# Minibinder variants against UPF0303 protein PATL70BA_2547

Target sequence: MTMKEKMTNLLNQEVVLQFDTFSNKMALEIGLLLVEEAEKENKPVTIDITRHNHQLFHVAMEGTSADNDTWVRRKSNVVNRFSHSSMYMSLKLEVKGGTMEEAYFLNSADFAAHGGSFPIRIKDTGVIGTITVSGLPSEQDHQMVVHVLSQYLKVGFDPITKVDI

Starting binder sequence: MTRAERDDELREEAERRFTALILETARRNARAAGIDPDDDDGLPPFTNAQYSELAEEFRKLNAEYLAKRAQ

Backbone model:
């Protein structure tokens, strides 16, 4: 699969996995589904759901550390800055070349283009927050979020698995 | 052809049609911005209106797929 095809698949996910509304209760429900998914796969992660400056859900599962909190912040900053998933921006940076500093003049201590943070996008409003997982390799952090969101929103097909070649 | 194989083909066709809409939208935005639409670095962000329009098209394609699958 080409880089352009991968980036298109990630854009498909962002279109498909939009919300009509996003409540504190939805954040709790999604957060608990992510915990359940992580436990089922025996994959300890830190999970964070934040609407702008309001943290709605945060858990540090057994086996994680303060370093995971730093990754959560750095990845979610990318989503808030670029209005794309941190996985999409990881591929975009790879195509563009260079570091966050070189390509975008952003401090990499505060911005990490690495999978695992996904925009909470409200139809006709835009991105209002982030859903972030930290603790796994880039693609696995991303896939956990997308998998849970596709189940929660009951989309007709899983966008990431269905756009693979 | 089995039912499972038919359902998979219907799903894949719906996915191809939706992916084409995504690519068309990205290419249109690239041309409007004076960027080469075939450049991987040149996929400009969608507007909020475009996200809403594409989400509506996805719902239509998904409904069409589900209706065909039920036949």
């Amino acid at each position: 699969m080409t880089m352009k095809e991968k980036m298109t698949n990630l854009l498909n996910q962002e279109v498909v996995l939009q919300f009509d509304t996003f409540s504190n209760k939805m954040a709790l429900e999604i957060g608990l589904l992510l915990v359940e998914e992580a436990e089922k796969e025996n994959k300890p992660v830190t999970i964070d759901i934040t609407r702008h400056n309001h943290q709605l859900f945060h858990v540090a599962m057994e086996g994680t550390s303060a370093d995971n909190d730093t990754w959560v912040r750095r990845k979610s900053n990318v989503v808030n800055r670029f209005s794309h998933s941190s996985m999409y921006m990881s591929l975009k940076l790879e195509v563009k070349g260079g570091t966050m500093e070189e390509a975008y003049f952003l401090n990499s201590a505060d911005f990490a283009a690495h999978g695992g943070s996904f925009p909470i996008r409200i139809k006709d409003t835009g991105v209002i927050g982030t859903i972030t997982v930290s603790g796994l390799p880039s693609e696995q952090d991303h896939q956990m979020v997308v998998h849970v969101l596709s189940q929660y929103l009951k989309v007709g097909f899983d966008p990431i698995t269905k756009v693979d070649i | 052809m089995t039912r499972a194989e038919r359902d998979d083909e219907l799903r894949e066709e719906a996915e191809r049609r939706f992916t084409a809409l995504i690519l068309e939208t990205a290419r249109r935005n690239a041309r409007a911005a004076g960027i080469d639409p075939d450049d991987d670095d040149g996929l400009p962000p969608f507007t909020n209106a475009q996200y809403s329009e594409l989400a509506e098209e996805f719902r239509k394609l998904n409904a069409e797929y589900l209706a065909k699958r039920a036949q």

The target is UPF0303 protein PATL70BA_2547. The site runs along a helix bearing Lys4, Thr8, Leu11, Asn12, Glu14, Val15 and Val16, and takes in Gln18, Tyr88, a charged patch of Arg121, Lys123 and Asp124, and a loop carrying Phe157. The 71-residue binder meets it with two helices and their connecting loop.

All structures and binding effects here are inferred by computation, not observed in experiments. Each step applies one or more swaps to the incumbent, the best design so far.

## 1. Asp40Lys and Tyr51Phe

With Asp40Lys and Tyr51Phe, the binder is predicted to bind more weakly, so the start remains the incumbent. In binder helix 2, Phe51 keeps the tyrosine's packing but lacks the hydroxyl that hydrogen-bonds to target Glu14 and Arg121. Binder loop residue 40 moves from target Lys4 to Val95. A ring that covers charged groups without bonding to them may be costly, though the two swaps cannot be separated.

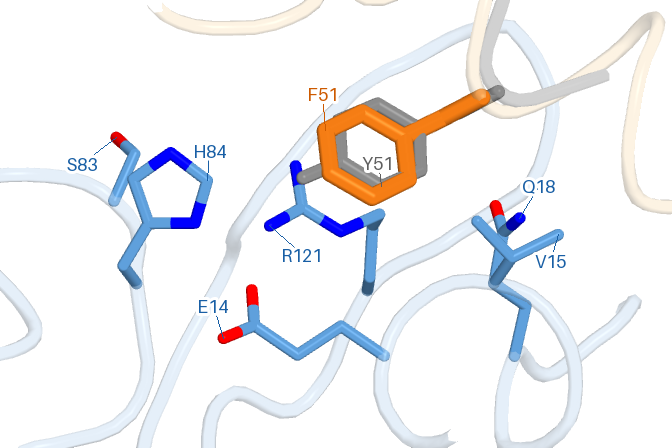
Tyr51Phe, with the old side chain gray, the new one orange, and target residues including Glu14, Gln18 and Arg121 blue. Here and below, any dashes link polar atoms that lie close in one sampled model; a bond that most other predictions lack is treated as absent in the text.

## 2. Leu23Ser

Leu23Ser leaves predicted binding about the same and is not kept. Leu23, in binder helix 1, rests against target Thr8, while the shorter serine finds no lasting partner. That contact appears to contribute little.

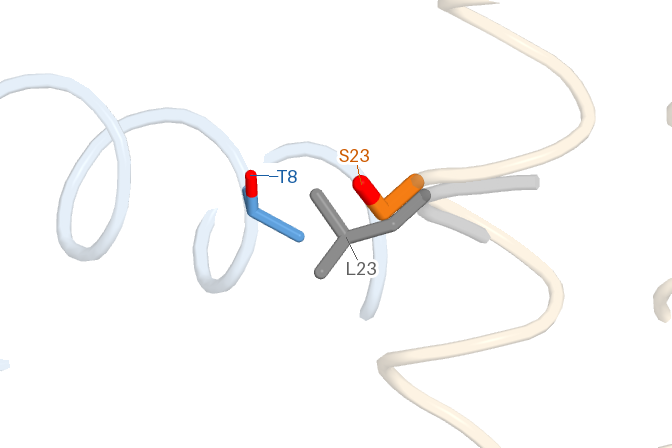
Leu23Ser beside target Thr8.

## 3. Tyr51Arg

Tyr51Arg is predicted to destabilize the complex greatly and is dropped. The backbone hydrogen bond to target Gln18 survives, but the bonds to Glu14 and Arg121 disappear, along with most of the packing. The new arginine puts a positive charge next to target Arg121, making repulsion a likely cause.

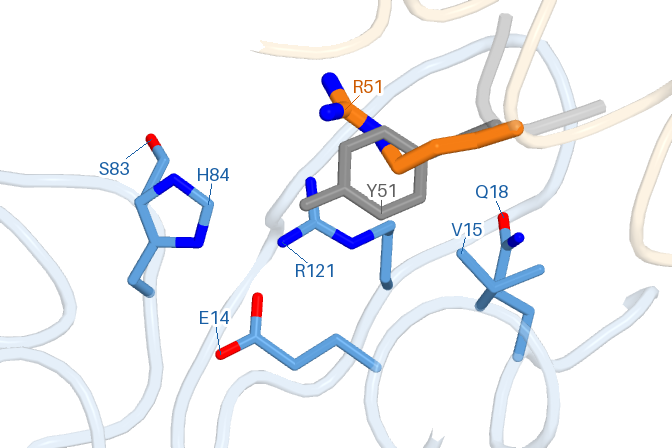
Tyr51Arg among target Glu14, Val15, Gln18 and Arg121.

## 4. Thr19Tyr

Thr19Tyr is expected to hurt, and the incumbent stands. Thr19, in binder helix 1, hydrogen-bonds to target Asn12; tyrosine gives up that bond and lies against Thr8 instead. A short polar side chain seems better matched to the nearby amide than a ring that holds its hydroxyl much farther out.

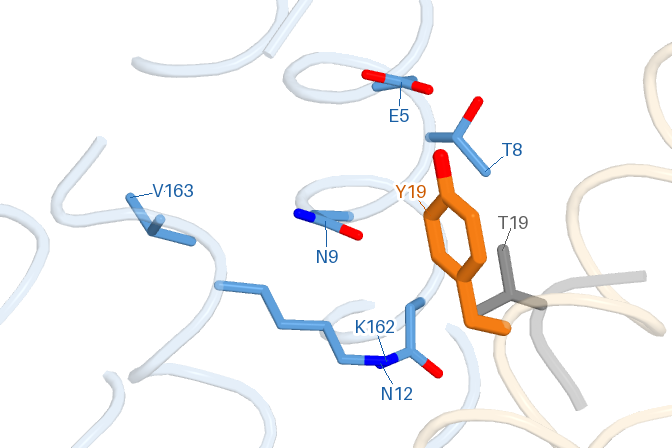
Thr19Tyr with target Thr8, Asn9 and Asn12.

## 5. Glu15Ala, Asp40Gly, Tyr51Lys and Phe58Tyr

Under Glu15Ala, Asp40Gly, Tyr51Lys and Phe58Tyr, the modelled interface deteriorates sharply, and none is kept. Binder Lys51 loses the hydrogen bonds to target Glu14 and Arg121 and brings a like charge close to the latter. Binder Ala15 still touches target Phe157, Gly40 only grazes target Lys4, and Tyr58 bonds to the backbone of target Phe157. The resemblance to step 3 suggests that the lysine does much of the damage, although it is not tested alone.

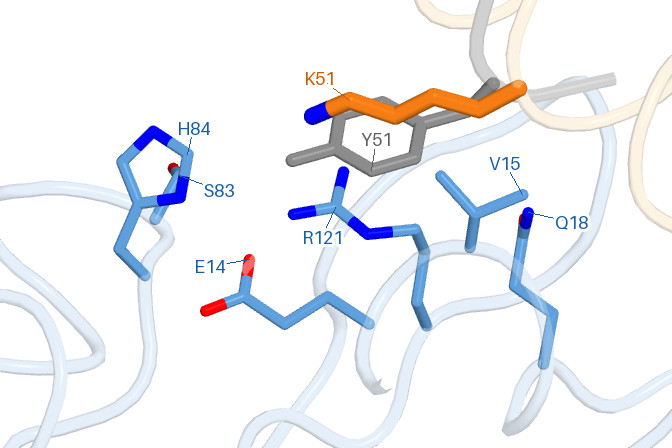
Tyr51Lys near target Glu14, Gln18 and Arg121.

## 6. Leu23Glu and Phe58Tyr

Together, Leu23Glu and Phe58Tyr are expected to make little difference, so the incumbent is unchanged. Binder Glu23 lies against target Thr8 as leucine does. In binder helix 2, Tyr58 keeps contact with target Val16 and Phe157, loses Val155, and adds a hydrogen bond to the Phe157 backbone. Either both swaps are tolerated or their effects cancel.

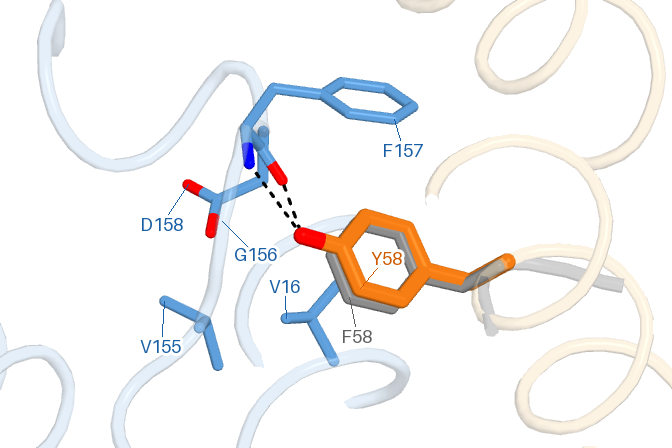
Phe58Tyr with target Val16, Val155 and Phe157.

## 7. Ala14Trp

Ala14Trp has no clear effect on predicted binding and is set aside. Alanine in binder helix 1 scarcely reaches target Phe157, whereas tryptophan settles against it, and binder Arg11 picks up target Pro159. Pairing aromatic rings is often favorable, and the contacts do not explain why it brings nothing here.

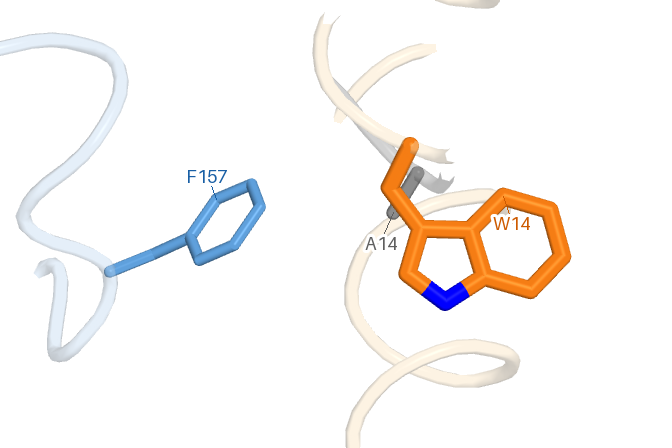
Ala14Trp next to target Phe157.

## 8. Asp40Thr and Tyr51Ile

The variant with Asp40Thr and Tyr51Ile is predicted to bind far more weakly and is dropped. It cannot be placed reliably on the target, so its contacts are unknown. A branched, nonpolar isoleucine may fit poorly beside target Glu14 and Arg121, but the binder loop swap near target Lys4 could also contribute.

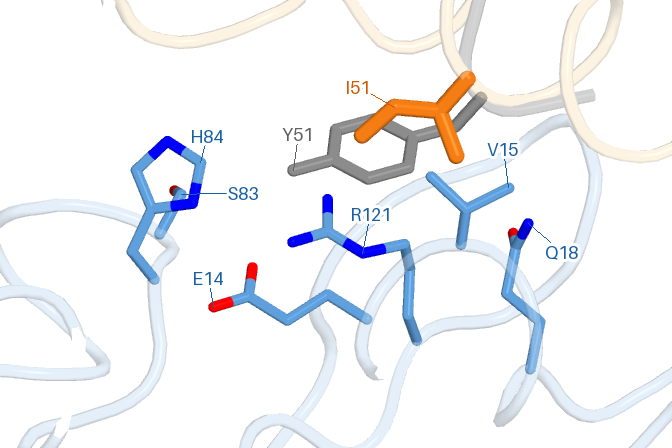
Tyr51Ile with target Glu14, Val15, Gln18 and Arg121.

## 9. Ala55Leu

Ala55Leu is predicted to stabilize the complex and is carried forward in a new incumbent. Ala55, in binder helix 2, only brushes target Val15 and Gln18. Leucine reaches far enough to nestle against target Gln18 and Lys123, probably filling spare room along their side-chain carbons: even polar residues offer some nonpolar surface. Binder Glu56 also gains contact with target Lys123, and binder Asn62 hydrogen-bonds to the backbone of target Phe157.

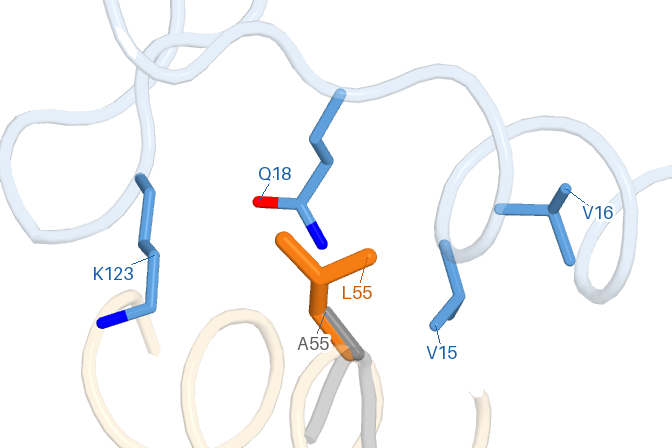
Ala55Leu among target Val15, Val16, Gln18 and Lys123.

## 10. Ala14Lys, Leu23Phe, Leu55Pro and Phe58His

Combining Ala14Lys, Leu23Phe, Leu55Pro and Phe58His is expected to hurt badly, and the incumbent holds. Binder Pro55 trades target Gln18 and Lys123 for Val15 and, lacking a backbone NH, may distort helix 2. The smaller, more polar His58 loses target Val155 and Pro159. Binder Lys14 bonds to the backbone of target Gly156, while Phe23 hardly meets target Thr8. Binder Arg11 and Glu15 also let go of target Phe157. Proline is a plausible culprit, but no swap is isolated.

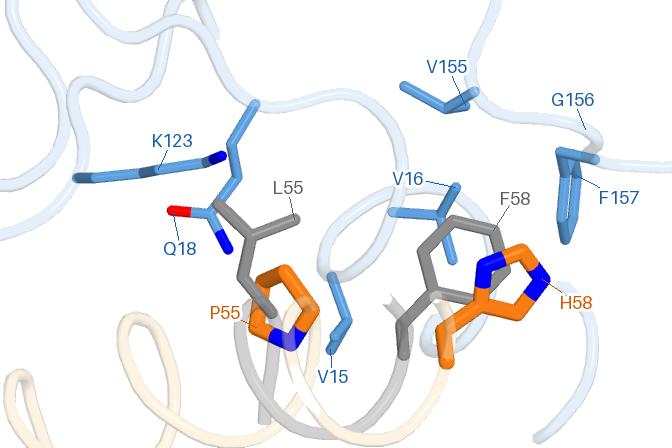
Phe58His and Leu55Pro with target Val15, Gln18, Lys123 and Phe157.

## 11. Asp8Glu

Predicted binding holds level with Asp8Glu, which is not adopted. Neither acid at this position in binder helix 1 stays in contact with the target. Binder Asn62 and Tyr65 gain contacts with target Gly156, without evident benefit.

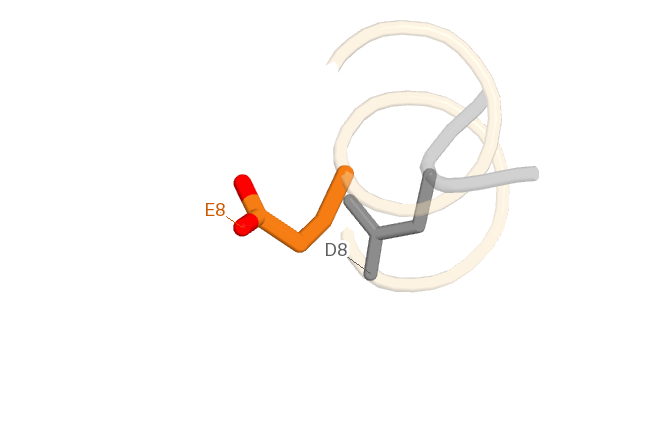
Asp8Glu, with no target residue close enough to draw.

## 12. Leu66Gln

Leu66Gln is expected neither to help nor to hurt, and leucine stays. Near the end of binder helix 2, both side chains merely skim target Gly156, which probably explains why polarity matters so little.

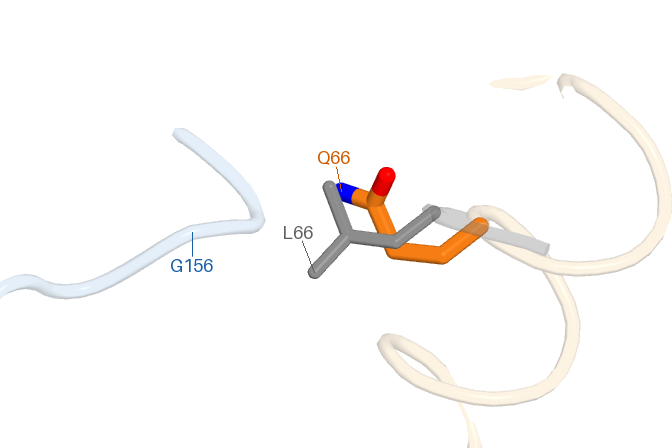
Leu66Gln near target Gly156.

## 13. Ser52Tyr

With Ser52Tyr, modelled binding is essentially unchanged, and the swap is left behind. Ser52, in binder helix 2, hydrogen-bonds to the side chain and backbone of target Asp124. Tyrosine keeps only the packing against target Lys123, and binder Arg11 and Glu15 lose target Phe157. The contacts do not explain why these losses are tolerated.

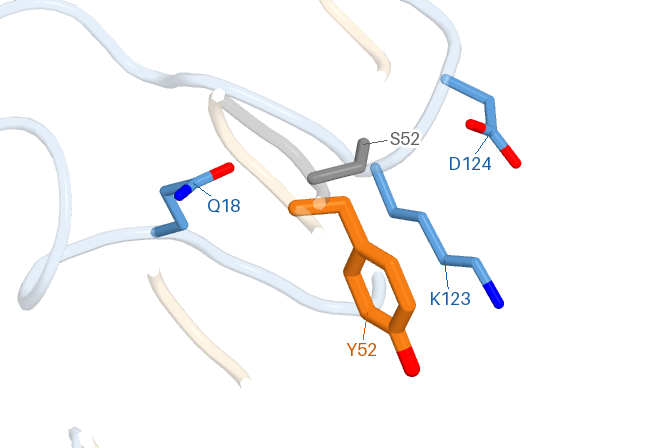
Ser52Tyr beside target Gln18, Lys123 and Asp124.

## 14. Glu15Leu, Asp39Leu, Leu54Ile and Leu66Lys

Glu15Leu, Asp39Leu, Leu54Ile and Leu66Lys together are predicted to destabilize the complex and are discarded. Binder Leu15 keeps target Phe157 but loses Pro159, Ile54 still meets target Val15, and binder positions 39 and 66 remain peripheral. Binder Asn62 loses both its hydrogen bond and its packing with target Phe157. A looser hold on that target loop may be responsible, though it cannot be traced to one swap.

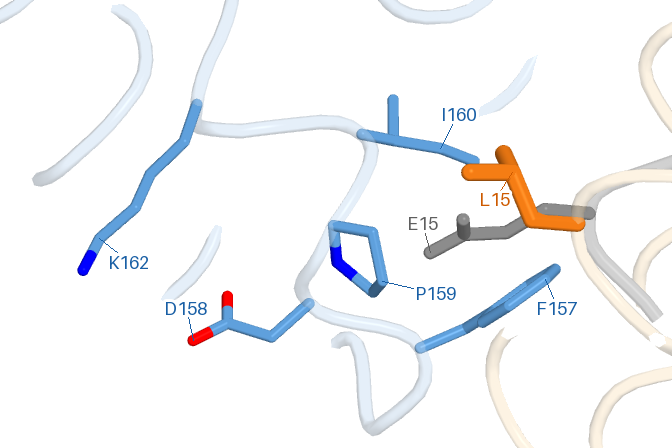
Glu15Leu with target Phe157, Pro159 and Lys162.

## 15. Ala26Leu and Phe58Tyr

With Ala26Leu and Phe58Tyr, the modelled interface improves, and both join Leu55 in the incumbent. Ala26, in binder helix 1, has no regular partner, while leucine reaches target Leu11 for a hydrophobic contact. Binder Tyr58 loses target Pro159 but hydrogen-bonds to the Phe157 backbone, and binder Pro37 loses its backbone bond to target Lys4. The neutral result with Tyr58 in step 6 hints that Leu26 matters more, but the backgrounds differ, so the credit belongs to the pair.

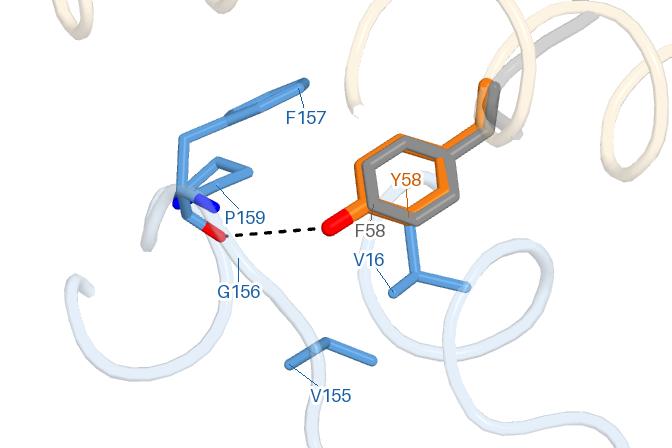
Phe58Tyr among target Val16, Val155, Phe157 and Pro159.

## 16. Asp8Glu

On this incumbent, Asp8Glu again leaves predicted affinity about where it is and is not retained. The extra methylene brings no steady contact. Binder Ser52 slips away from target Lys123 at no apparent cost.

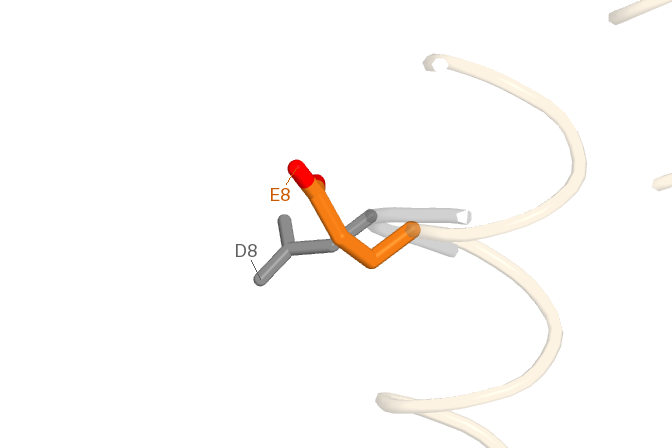
Asp8Glu, with no target residue within drawing range.

## 17. Phe18His and Ile22Trp

A binder carrying Phe18His and Ile22Trp is predicted to bind much more weakly, so neither swap is kept. Phe18, in binder helix 1, spans target Asn12, Val15, Val16 and Phe157, whereas histidine makes only glancing contact. Binder Trp22 leaves target Val15 for Thr8, Leu11 and Asn12. Binder Leu26 loses target Leu11, Asp38 its salt bridge to target Lys4, and Tyr51 its bond to target Glu14. The polar histidine may suit the hydrophobic patch poorly, and the bulky tryptophan may pry the helices apart.

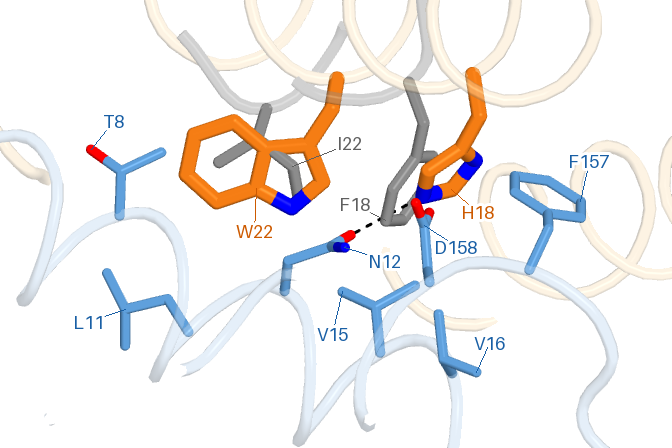
Phe18His and Ile22Trp with target Leu11, Asn12, Val15, Val16 and Phe157.

## 18. Phe18Thr, Leu26Val, Tyr51Glu and Asn62Trp

Phe18Thr, Leu26Val, Tyr51Glu and Asn62Trp are jointly expected to hurt severely, and the incumbent stays. No dependable bound arrangement emerges, so any explanation rests on the old contacts. Binder Thr18 and Val26 shorten hydrophobic side chains that reach the target helix, Glu51 may be repelled by target Glu14, and Trp62 removes an amide that bonds to the backbone of target Phe157.

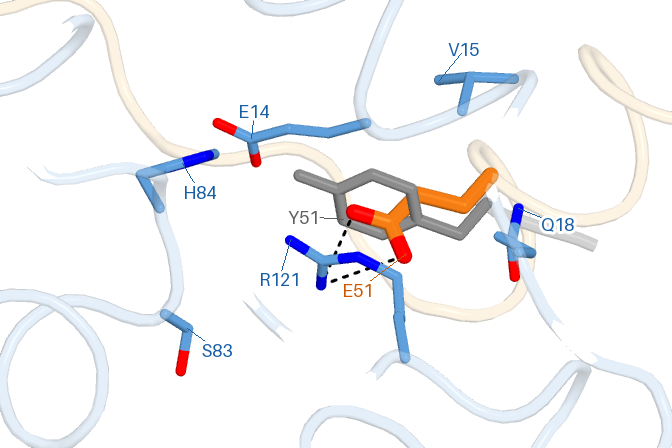
Tyr51Glu with target Glu14, Gln18 and Arg121.

## 19. Asp8Glu, Ile22Val, Tyr51Ala and Glu56Asp

With Asp8Glu, Ile22Val, Tyr51Ala and Glu56Asp, the binder is predicted to bind more tightly, and all four enter the incumbent. Binder Ala51 keeps only the backbone hydrogen bond to target Gln18. Val22 gives up target Val15, Asp56 preserves the salt bridge to target Lys123, and Glu8 stays off the interface.

The binder loop gains packing: Asp41 against target Val95, Leu43 against target Lys4, and Phe46 against target Leu11. Meanwhile binder Asp38 loses its salt bridge to target Lys4, and Asn48 its bond to target Thr125. The swapped residues' own contacts do not explain the gain. Smaller side chains may let the binder settle differently, but none can be credited alone.

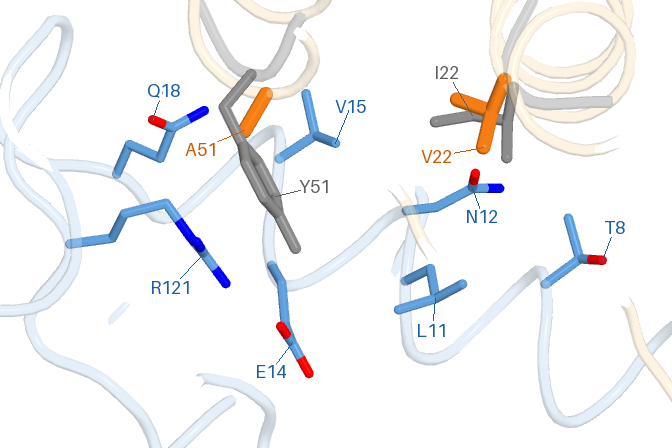
Tyr51Ala and Ile22Val with target Thr8, Asn12, Glu14, Val15, Gln18 and Arg121.

## The best design and what the target wants

The step 19 incumbent is the best overall and is predicted to bind far more tightly than the start. It carries Asp8Glu, Ile22Val, Ala26Leu, Tyr51Ala, Ala55Leu, Glu56Asp and Phe58Tyr, and its interface is modelled with confidence.

Final binder sequence: MTRAERDEELREEAERRFTALVLETLRRNARAAGIDPDDDDGLPPFTNAQASELLDEYRKLNAEYLAKRAQ

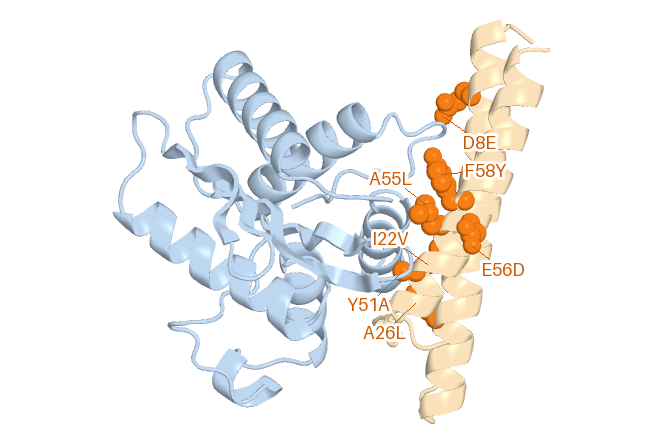
The whole final complex, with the target pale blue, the binder pale orange, and side chains that differ from the start as orange spheres.

The predictions favor hydrophobic cover for target Leu11, Val15, Val16 and Phe157, supplied by binder Phe18, Leu26, Phe46, Leu54 and a phenylalanine or tyrosine at 58. Leucine at binder position 55, against target Gln18 and Lys123, has the clearest support, since it is expected to help on its own. Around this core, the favored design has polar partners: a short Thr19 for target Asn12, Asn62 for the backbone of target Phe157, and an acid at 56 for target Lys123.

At binder position 51, the predictions accept tyrosine or, alongside the other final swaps, alanine, so the tyrosine's side-chain bonds are dispensable in that setting. They disfavor positive charge there, beside target Arg121, and the combinations containing Phe51, Ile51 or Glu51 also fare poorly. They argue against binder Tyr19 and, on the evidence of combined swaps only, against proline at 55, smaller polar residues at 18 and tryptophan at 22. Binder positions 8, 14, 23, 52 and 66 tolerate the single swaps tried, with little predicted gain or loss.